# Side-chain changes in a minibinder against Mycoplasma SsrA-binding protein

The target is SsrA-binding protein from Mycoplasma, possibly a single domain of it: MRWIWIYQLIRIYLQNNKKQLYKYNVFRSYTAGIVLNSTVVGQILKGSINLSGSYGKIISSEIFLVNFASSKWKLLLNKKEIKQISDLVKKEKYVIIPESLFLKNRKIKVELSLCKYNRNYEKERDKKYKRSRRDKYSEDY

The starting binder is a helical protein of 81 residues: SKVENFREFLKILFPAIADYLAEHASIKKVEWYRDGTREFIDHLRASGIDDAMTRMEIRELEKFVASLNRLLERKRAEAAQ

Co-folded model of the target and the binder:
């Protein structure tokens, strides 16, 4: 049975959120790096990696991929990109959704979509959800 | 291509795992991963699938087993000090 775990381990590369993104209007896309440091590798080996339902969160002027594993994954973006994303999230209420993982120049990358829920696809029910989640996310209104 | 992209991913992932195991894992834990990887190679060979993806996966998995065996030799030698 441990061979099934090895099978699952090497398939984390194939995960994507394309199905979820059909519900959103994508304004802009960014390419971010992921560092395979000791913490990230340890989480991969625990087998709790899921791109579905994950999102980008701005913490202390950095961007993290959260709800992807048992811990936050710091994303590598240049300072200009972080500022652009931060301003758009704060001012225009965009959300950051990881679309897929890929390779570029022998480094692991994630495609980030800066997007909003599609009004034409909407139901109005999720207005009751937004304030029930209490955390450190930017909730300035 | 899909096969080459996956091969490049494994070429990044497996050394990172080996480095993590060198730093954090017991001999028994490294043996567990090596034996599990061997079992997966056996499964792939028994499947009867003979395509470029499966051949690439087996080759990269065999390299990973070899790297774990080298790691085990080092850890066992250190334990004998």
């Amino acid at each position: 049975m441990r061979w099934i775990w090895i099978y699952q381990l090497i398939r984390i590369y194939l995960q994507n959120n394309k199905k979820q993104l059909y519900k959103y209007n994508v304004f802009r896309s960014y390419t971010a790096g992921i560092v395979l440091n000791s913490t990230v590798v340890g989480q991969i080996l625990k087998g709790s990696i899921n791109l579905s339902g994950s999102y980008g969160k701005i913490i202390s002027s950095e961007i993290f991929l959260v709800n992807f594993a048992s811990s936050k994954w710091k994303l590598l973006l240049n300072k200009k990109e972080i500022k652009q994303i931060s301003d758009l999230v704060k001012k225009e209420k965009y959300v950051i959704i990881p679309e897929s993982l890929f390779l570029k120049n022998r480094k692991i990358k994630v495609e980030l979509s800066l997007c909003k829920y599609n009004r034409n696809y909407e139901k109005e029910r999720d207005k009751k959800y937004k304030r029930s989640r209490r955390d450190k996310y930017s909730e300035d209104y | 291509s899909k096969v080459e992209n996956f091969r490049e991913f494994l070429k990044i992932l497996f050394p990172a795992i080996a480095d993590y195991l060198a730093e954090h894992a017991s001999i028994k834990k490294v043996e567990w991963y090596r034996d599990g990887t061997r079992e997966f190679i056996d499964h792939l060979r028994a499947s009867g699938i003979d395509d470029a993806m499966t051949r690439m996966e087996i080759r990269e998995l065999e390299k990973f087993v070899a790297s774990l065996n080298r790691l085990l030799e080092r850890k066992r030698a250190e334990a004998a000090q």

The site centres on the target's N-terminal helix, where Trp3, Trp5, Ile6, Tyr7, Leu9, Ile10 and Tyr13 form a greasy surface. Next to it lie Leu36, Ile108 and a second helix bearing Ser38, Val41, Gly42 and Leu45. The target's Arg2, Arg11 and Arg106 add positive charge.

Every structure here is predicted, and every verdict on binding is computed from those models rather than measured. Each mutant is made from the baseline, the best design so far, and compared with it; its changes, always in the binder, carry forward only if it becomes the new baseline.

## Leu13Val and Trp32Tyr

Leu13, in the binder's first helix, rests on target Leu9, while Trp32, in the second, lies against target Arg2 and Trp5. Shrinking both is predicted to impair binding severely. The model cannot place this mutant reliably, so there are no new contacts to explain the loss.

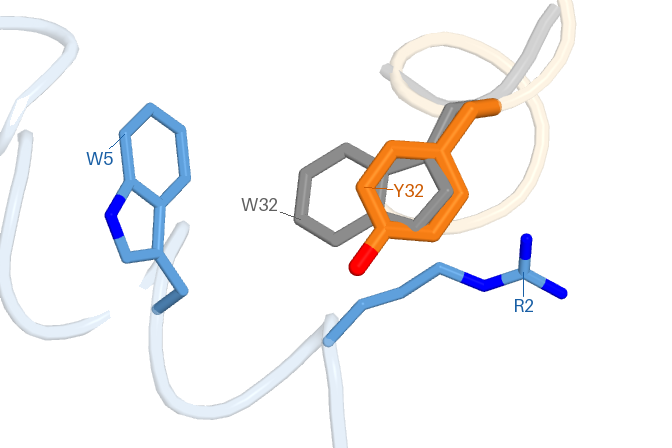
Trp32Tyr beside target Arg2 and Trp5, with the old side chain gray, the new one orange and target residues blue. These views use one predicted model apiece and draw its polar contacts as dashes; some don't hold up in repeat predictions, and the text doesn't count them.

## Glu8His and Leu13Ile

Glu8, also in the first helix, forms a salt bridge with target Arg106, and Leu13 touches target Leu9. The modelled interaction gets much weaker, with no dependable pose. Histidine gives up the negative charge and isoleucine branches nearer the backbone; either could matter.

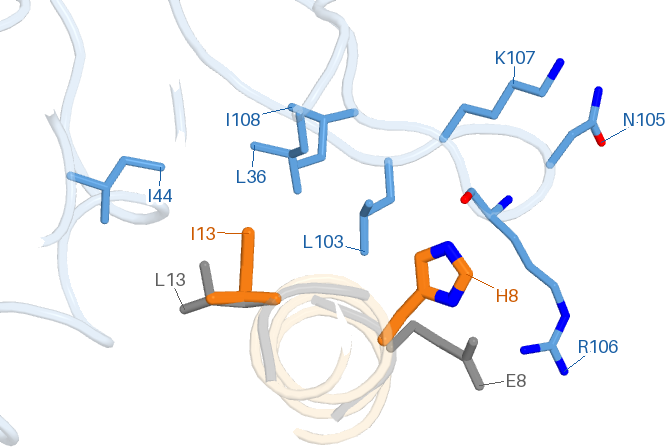
Glu8His and Leu13Ile with target residues including Leu36, Leu103, Arg106 and Ile108.

## Phe14Val and Phe40Leu

Phe14 in the first helix touches target Ile10, and Phe40 in the second spans target Trp3, Ile6, Tyr7 and Ile10. Replacing both rings is expected to hurt badly. No convincing complex forms, perhaps because the smaller side chains leave the target's hydrophobic helix poorly covered.

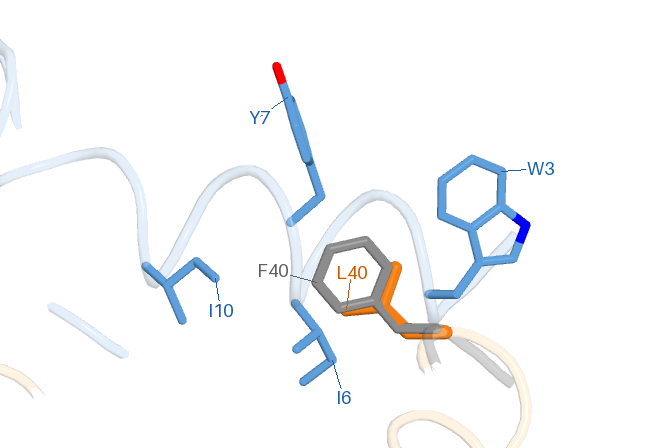
Phe40Leu among target Trp3, Ile6, Tyr7 and Ile10.

## Ile17Val and Arg38Lys

Ile17, in the first helix, sits against target Leu9 and Leu45; Arg38, in the second, has no lasting contact with the target. The pair is predicted to improve binding, and this mutant becomes the baseline. Val17 keeps target Leu45, Lys38 stays clear, and binder Leu13 now also reaches target Ile10. A smaller residue 17 may let the helix settle, though neither change is tested alone.

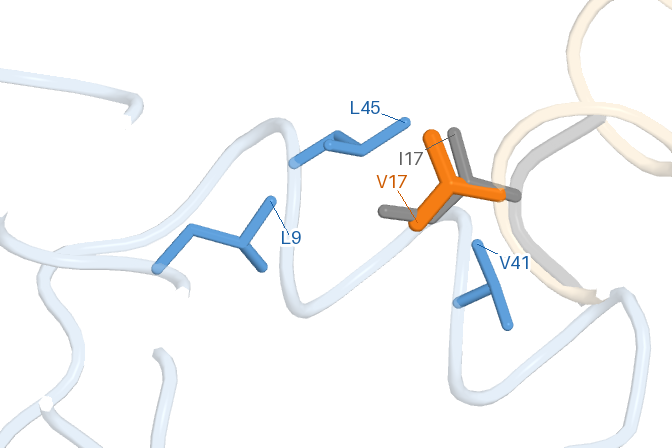
Ile17Val with target Leu9, Val41 and Leu45.

## Glu8Arg and Tyr20Leu

Glu8 now only grazes target Leu103 and Arg106. Tyr20, further along the first helix, covers target Ser38, Val41, Gly42 and Leu45. Binding is predicted to weaken sharply, and the pose becomes uncertain. Arginine may repel target Arg106, and leucine lacks the flat ring that can lie over an exposed glycine.

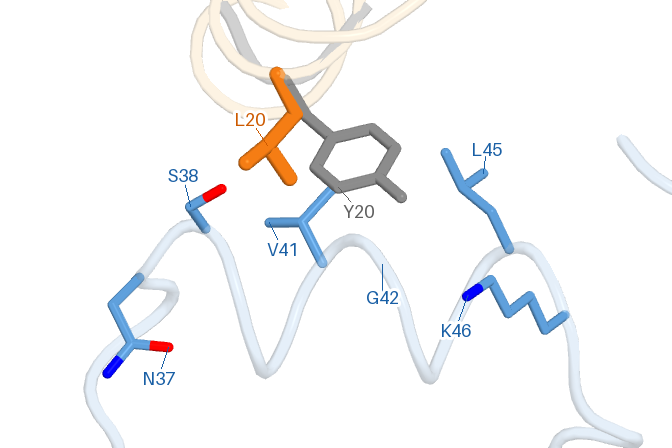
Tyr20Leu by target Ser38, Val41, Gly42 and Leu45.

## Ile12Glu and Glu57His

Ile12, in the first helix, leans on target Arg106, and Glu57, in the third, pairs with target Arg11. These changes are expected to hurt greatly. The model finds no trustworthy arrangement. Glutamate might seem a good partner for Arg106, but it puts charge where nonpolar packing may be needed.

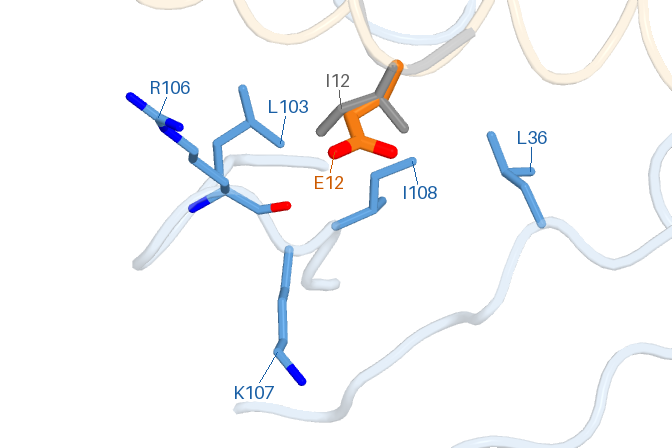
Ile12Glu near target Leu36, Leu103, Arg106 and Ile108.

## Ala16Leu and Glu39Pro

Ala16 in the first helix meets target Leu36. Glu39 in the second lies against target Arg2 and Trp3, forming a salt bridge with the arginine. The modelled interaction gets far weaker, leaving no reliable pose. Proline removes the charge and probably disrupts the helix, while leucine may crowd a tight spot.

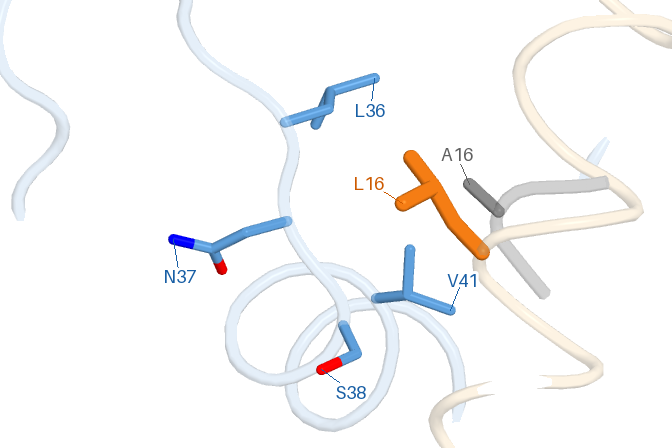
Ala16Leu next to target Leu36, Asn37, Ser38 and Val41.

## Glu8Gln and Glu57Lys

Glu8 brushes target Leu103 and Arg106, while Glu57 makes its salt bridge with target Arg11. Changing both is predicted to impair binding heavily. The placement is unreliable, plausibly because a positively charged site now faces fewer acids and an added lysine.

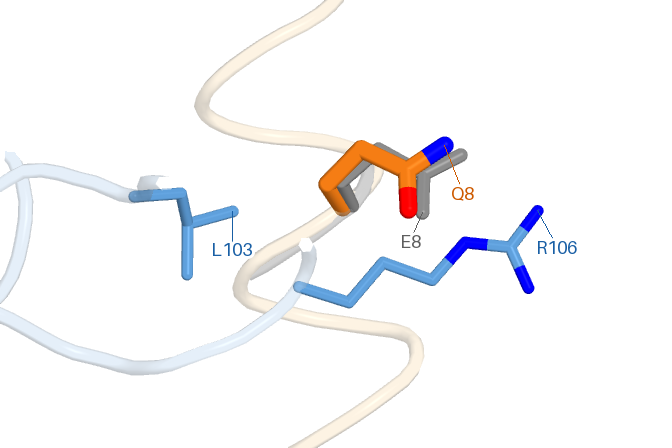
Glu8Gln with target Leu103 and Arg106.

## Tyr20Ser and Thr37Trp

Tyr20 lies across the target helix from Ser38 to Leu45, and Thr37, in the binder's second helix, just skims target Trp5 and Ile6. The combination is expected to hurt a great deal, and no clear binding mode emerges. Serine would uncover the patch beneath the ring, and tryptophan may not fit at 37.

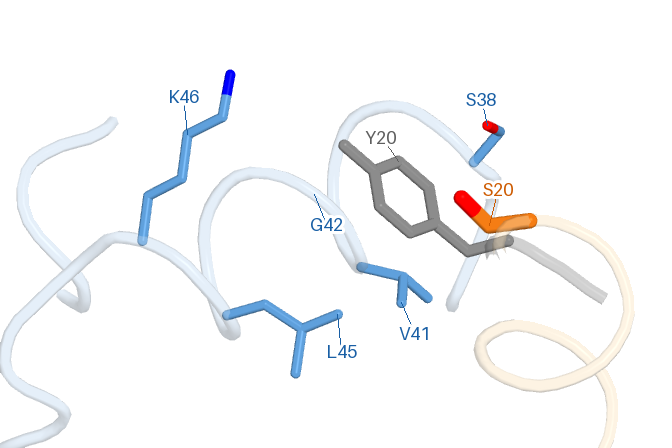
Tyr20Ser facing target Ser38, Val41, Gly42 and Leu45.

## Leu13Trp and Glu23Phe

Leu13 touches target Leu9 and Ile10; Glu23, in the same binder helix, has only a glancing contact with target Ser38. Adding these rings is predicted to weaken binding drastically. The mutant does not dock convincingly, possibly because tryptophan is too bulky for the middle of the interface.

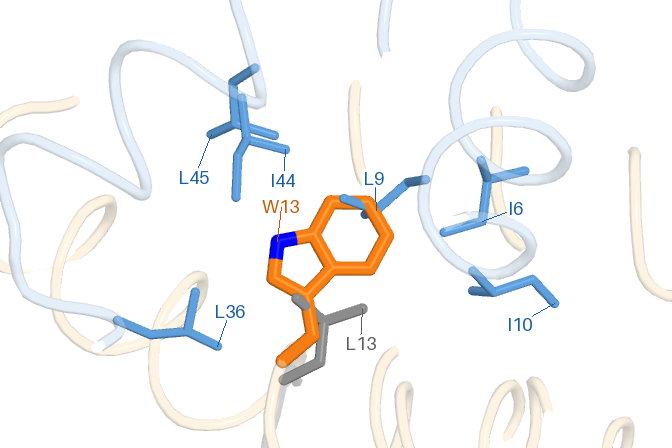
Leu13Trp amid target Ile6, Leu9, Ile10 and Leu36.

## Phe6Val and Trp32Tyr

Phe6, early in the first helix, rests on target Ile10 and Tyr13, and Trp32 on target Arg2 and Trp5. The modelled interaction gets stronger, so both changes enter the baseline. Val6 keeps target Tyr13 and Tyr32 keeps target Arg2. Binder Glu8, Phe9 and Leu13 gain packing against target Arg106, Leu103 and Leu36, respectively, suggesting that less bulk lets the first helix reseat. Trp32Tyr also appeared in the first mutant, so its effect seems to depend on context.

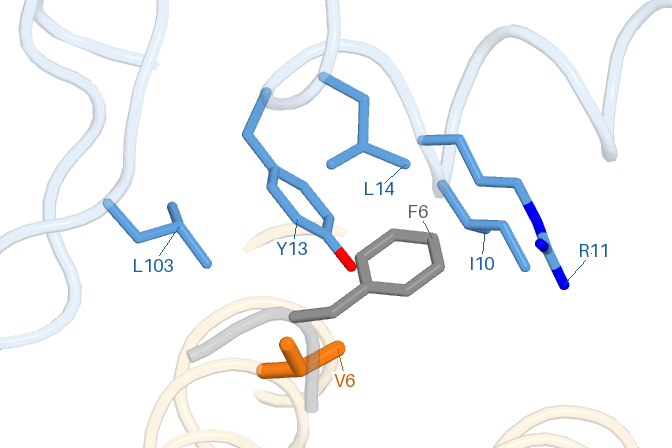
Phe6Val with target Ile10, Arg11, Tyr13 and Leu14.

## Val6Lys and Tyr20Leu

Val6 touches target Tyr13, and Tyr20 now covers target Ser38, Gly42 and Leu45. This mutant is predicted to impair binding severely, with no settled pose. Losing the tyrosine is again a suspect, though lysine also brings charge to a greasy surface.

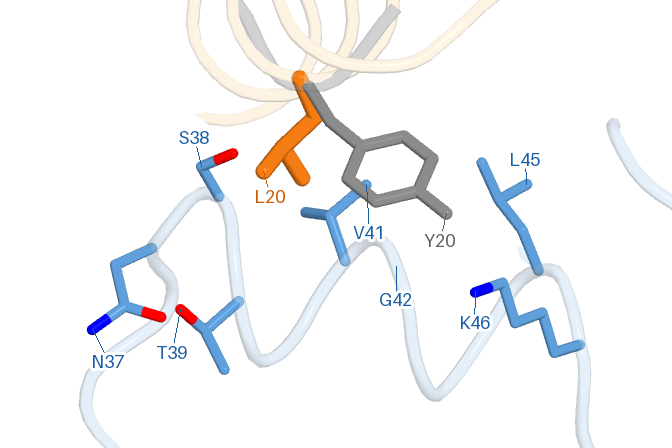
Tyr20Leu alongside target Ser38, Val41, Gly42 and Leu45.

## Asp35Glu and Glu57Trp

Asp35, in the second helix, has a salt bridge to target Arg2, and Glu57 has one to target Arg11. The changes are expected to hurt considerably. Glu35 merely lies against Arg2, and Trp57 contacts target Ile6 and Ile10, so both bridges are gone. Binder Asn5 gains target Tyr13, and Phe14 and Val17 gain target Leu9, but binder Leu10 and Phe14 lose target Ile10, and Glu8 loses target Arg106. The large ring may be displacing its neighbours.

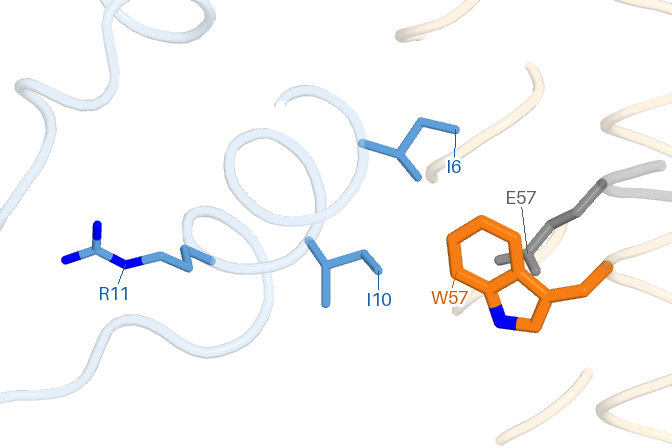
Glu57Trp beside target Ile6, Ile10 and Arg11.

## Leu13Tyr and Phe40Ile

Leu13 nestles among target Leu9, Ile10 and Leu36, while Phe40 spans target Trp3, Ile6, Tyr7 and Ile10. The modelled interaction gets much weaker and the pose is doubtful. Tyrosine may overfill one space while isoleucine underfills the other.

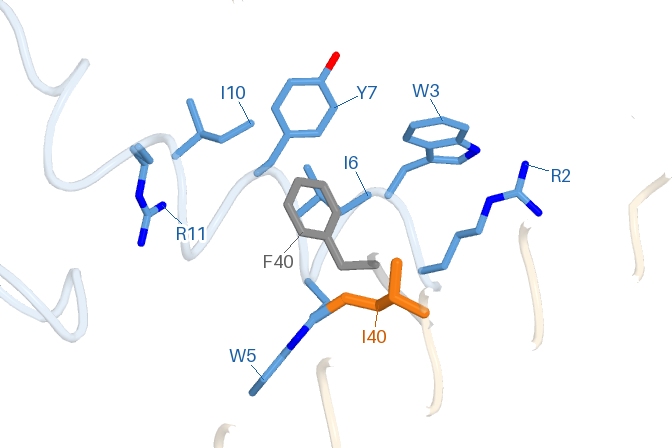
Phe40Ile with target Trp3, Ile6, Tyr7 and Ile10.

## Asn5Gln and Asp35Ile

Asn5, in the first helix, is in faint contact with target Leu103, and Asp35 pairs with target Arg2. Binding is predicted to weaken greatly. Neither new residue holds on to the target. Isoleucine cannot make the salt bridge, but these contacts hardly explain so large a loss.

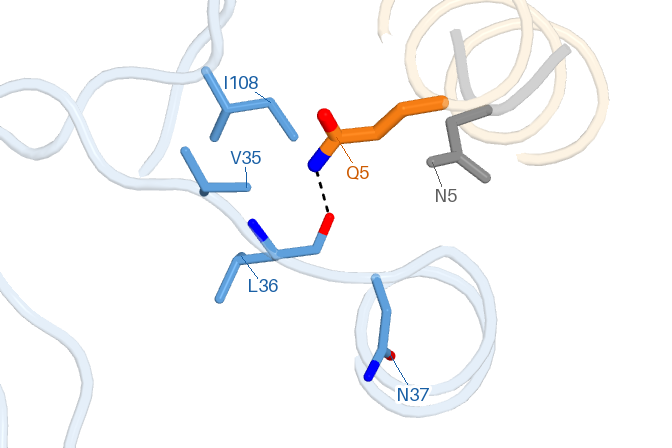
Asn5Gln with target Val35, Leu36, Asn37 and Ile108.

## Tyr20Ala and Glu57Trp

Tyr20 covers target Ser38, Gly42 and Leu45, and Glu57 pairs with target Arg11. Replacing them is expected to hurt badly, and no credible pose remains. Alanine would bare the patch under the tyrosine, but Trp57 has already featured in a large loss, so the cause is ambiguous.

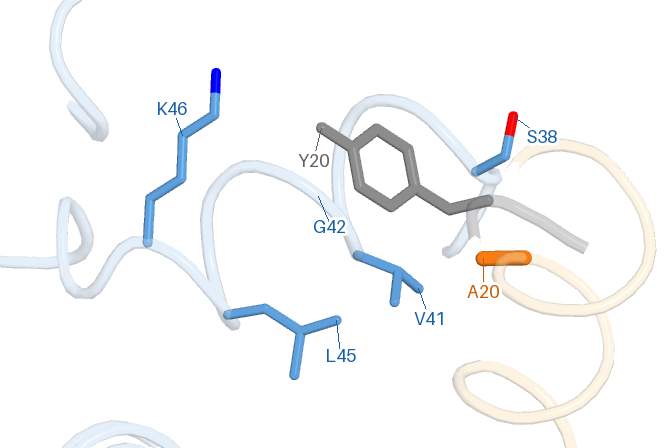
Tyr20Ala opposite target Ser38, Val41, Gly42 and Leu45.

## Leu13Val and Glu57Ile

Leu13 contacts target Leu9, Ile10 and Leu36, and Glu57 is bridged to target Arg11. Together these changes are predicted to strengthen binding, giving a new baseline. Val13 retains only target Leu9, while Ile57 packs against target Ile10. Binder Lys2 and Val6 gain target Leu14, and Phe9 gains target Leu9. Binder Glu8 loses target Arg106, Phe14 loses target Ile10, and Asp35 loses its bridge to target Arg2.

Compact hydrophobic packing seems to outweigh the lost salt bridges. Leu13Val was part of a large loss in the first mutant, so it may need these new surroundings.

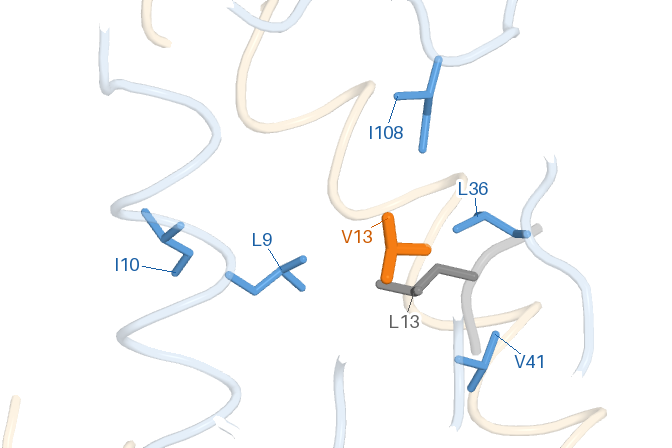
Leu13Val among target Leu9, Ile10, Leu36 and Val41.

## Ala16Gly and Tyr32Pro

Ala16 touches target Leu36, and Tyr32 lies along target Arg2. The modelled interaction gets far weaker, with no reliable placement. Glycine and proline both tend to destabilize helices, and each removes a contacting side chain.

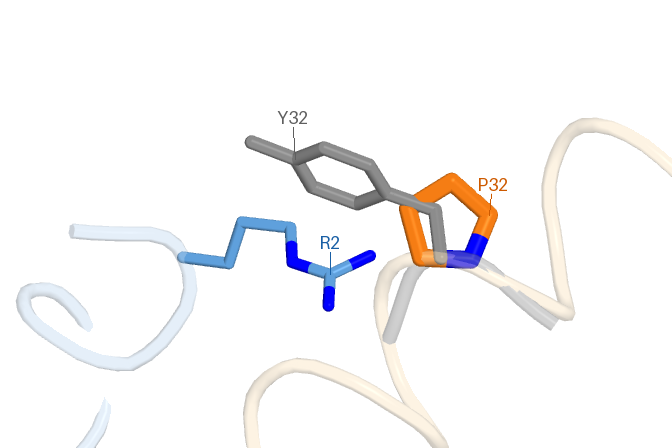
Tyr32Pro next to target Arg2.

## Phe14Leu and Glu39Arg

Phe14 now rests on target Trp5 and Ile6, and Glu39 forms a salt bridge with target Arg2. The pair is predicted to impair binding severely. The model cannot settle on a pose, perhaps because attraction to Arg2 turns into repulsion just as aromatic packing is lost.

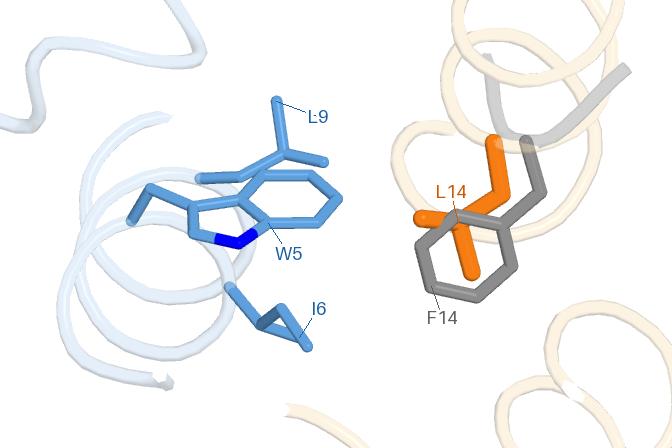
Phe14Leu by target Trp5, Ile6 and Leu9.

## The resulting design

The best design carries Phe6Val, Leu13Val, Ile17Val, Trp32Tyr, Arg38Lys and Glu57Ile. Its interface is modelled with confidence, and it is predicted to bind far more strongly than the starting binder.

Its sequence is: SKVENVREFLKIVFPAVADYLAEHASIKKVEYYRDGTKEFIDHLRASGIDDAMTRMIIRELEKFVASLNRLLERKRAEAAQ

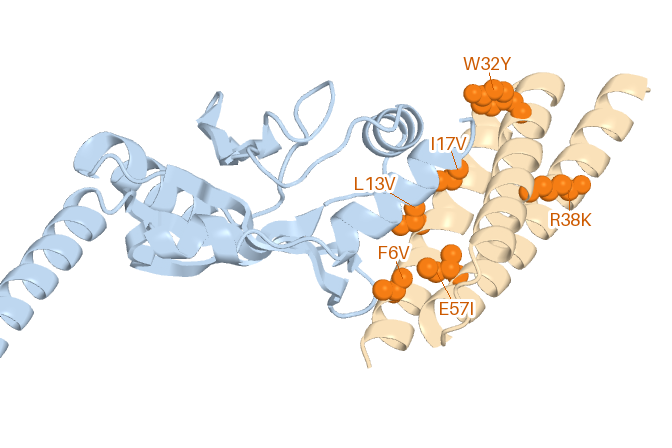
The whole final complex, with the target pale blue, the binder pale orange and side chains that differ from the start as orange spheres.

## What this target wants

The predictions favor a hydrophobic face with aromatic anchors. Binder Phe40 covers target Trp3, Ile6 and Tyr7, Phe14 meets target Trp5 and Ile6, and Tyr20 lies over target Gly42 and its neighbours. Every mutant replacing one of these rings is predicted to be much weaker, although each carries a second change. Binder Phe9, against target Leu9, Tyr13, Leu103 and Ile108, and Tyr33, against target Trp5 and Leu45, also contribute packing but were never varied.

Around those rings, the models favor compact nonpolar side chains in combination: valine at binder positions 6, 13 and 17, isoleucine at 12 and 57, and alanine at 16. Binder Tyr32 and Glu39 engage target Arg2, while the starting salt bridges to target Arg11 and Arg106 appear dispensable.

The predictions argue against large rings at binder positions 13, 37 and 57, charge at 6 and 12, positive residues facing the target's arginines, and proline or glycine at helical contact positions. Since all changes came in pairs, these preferences are inferences, and the same change can fare differently in another background.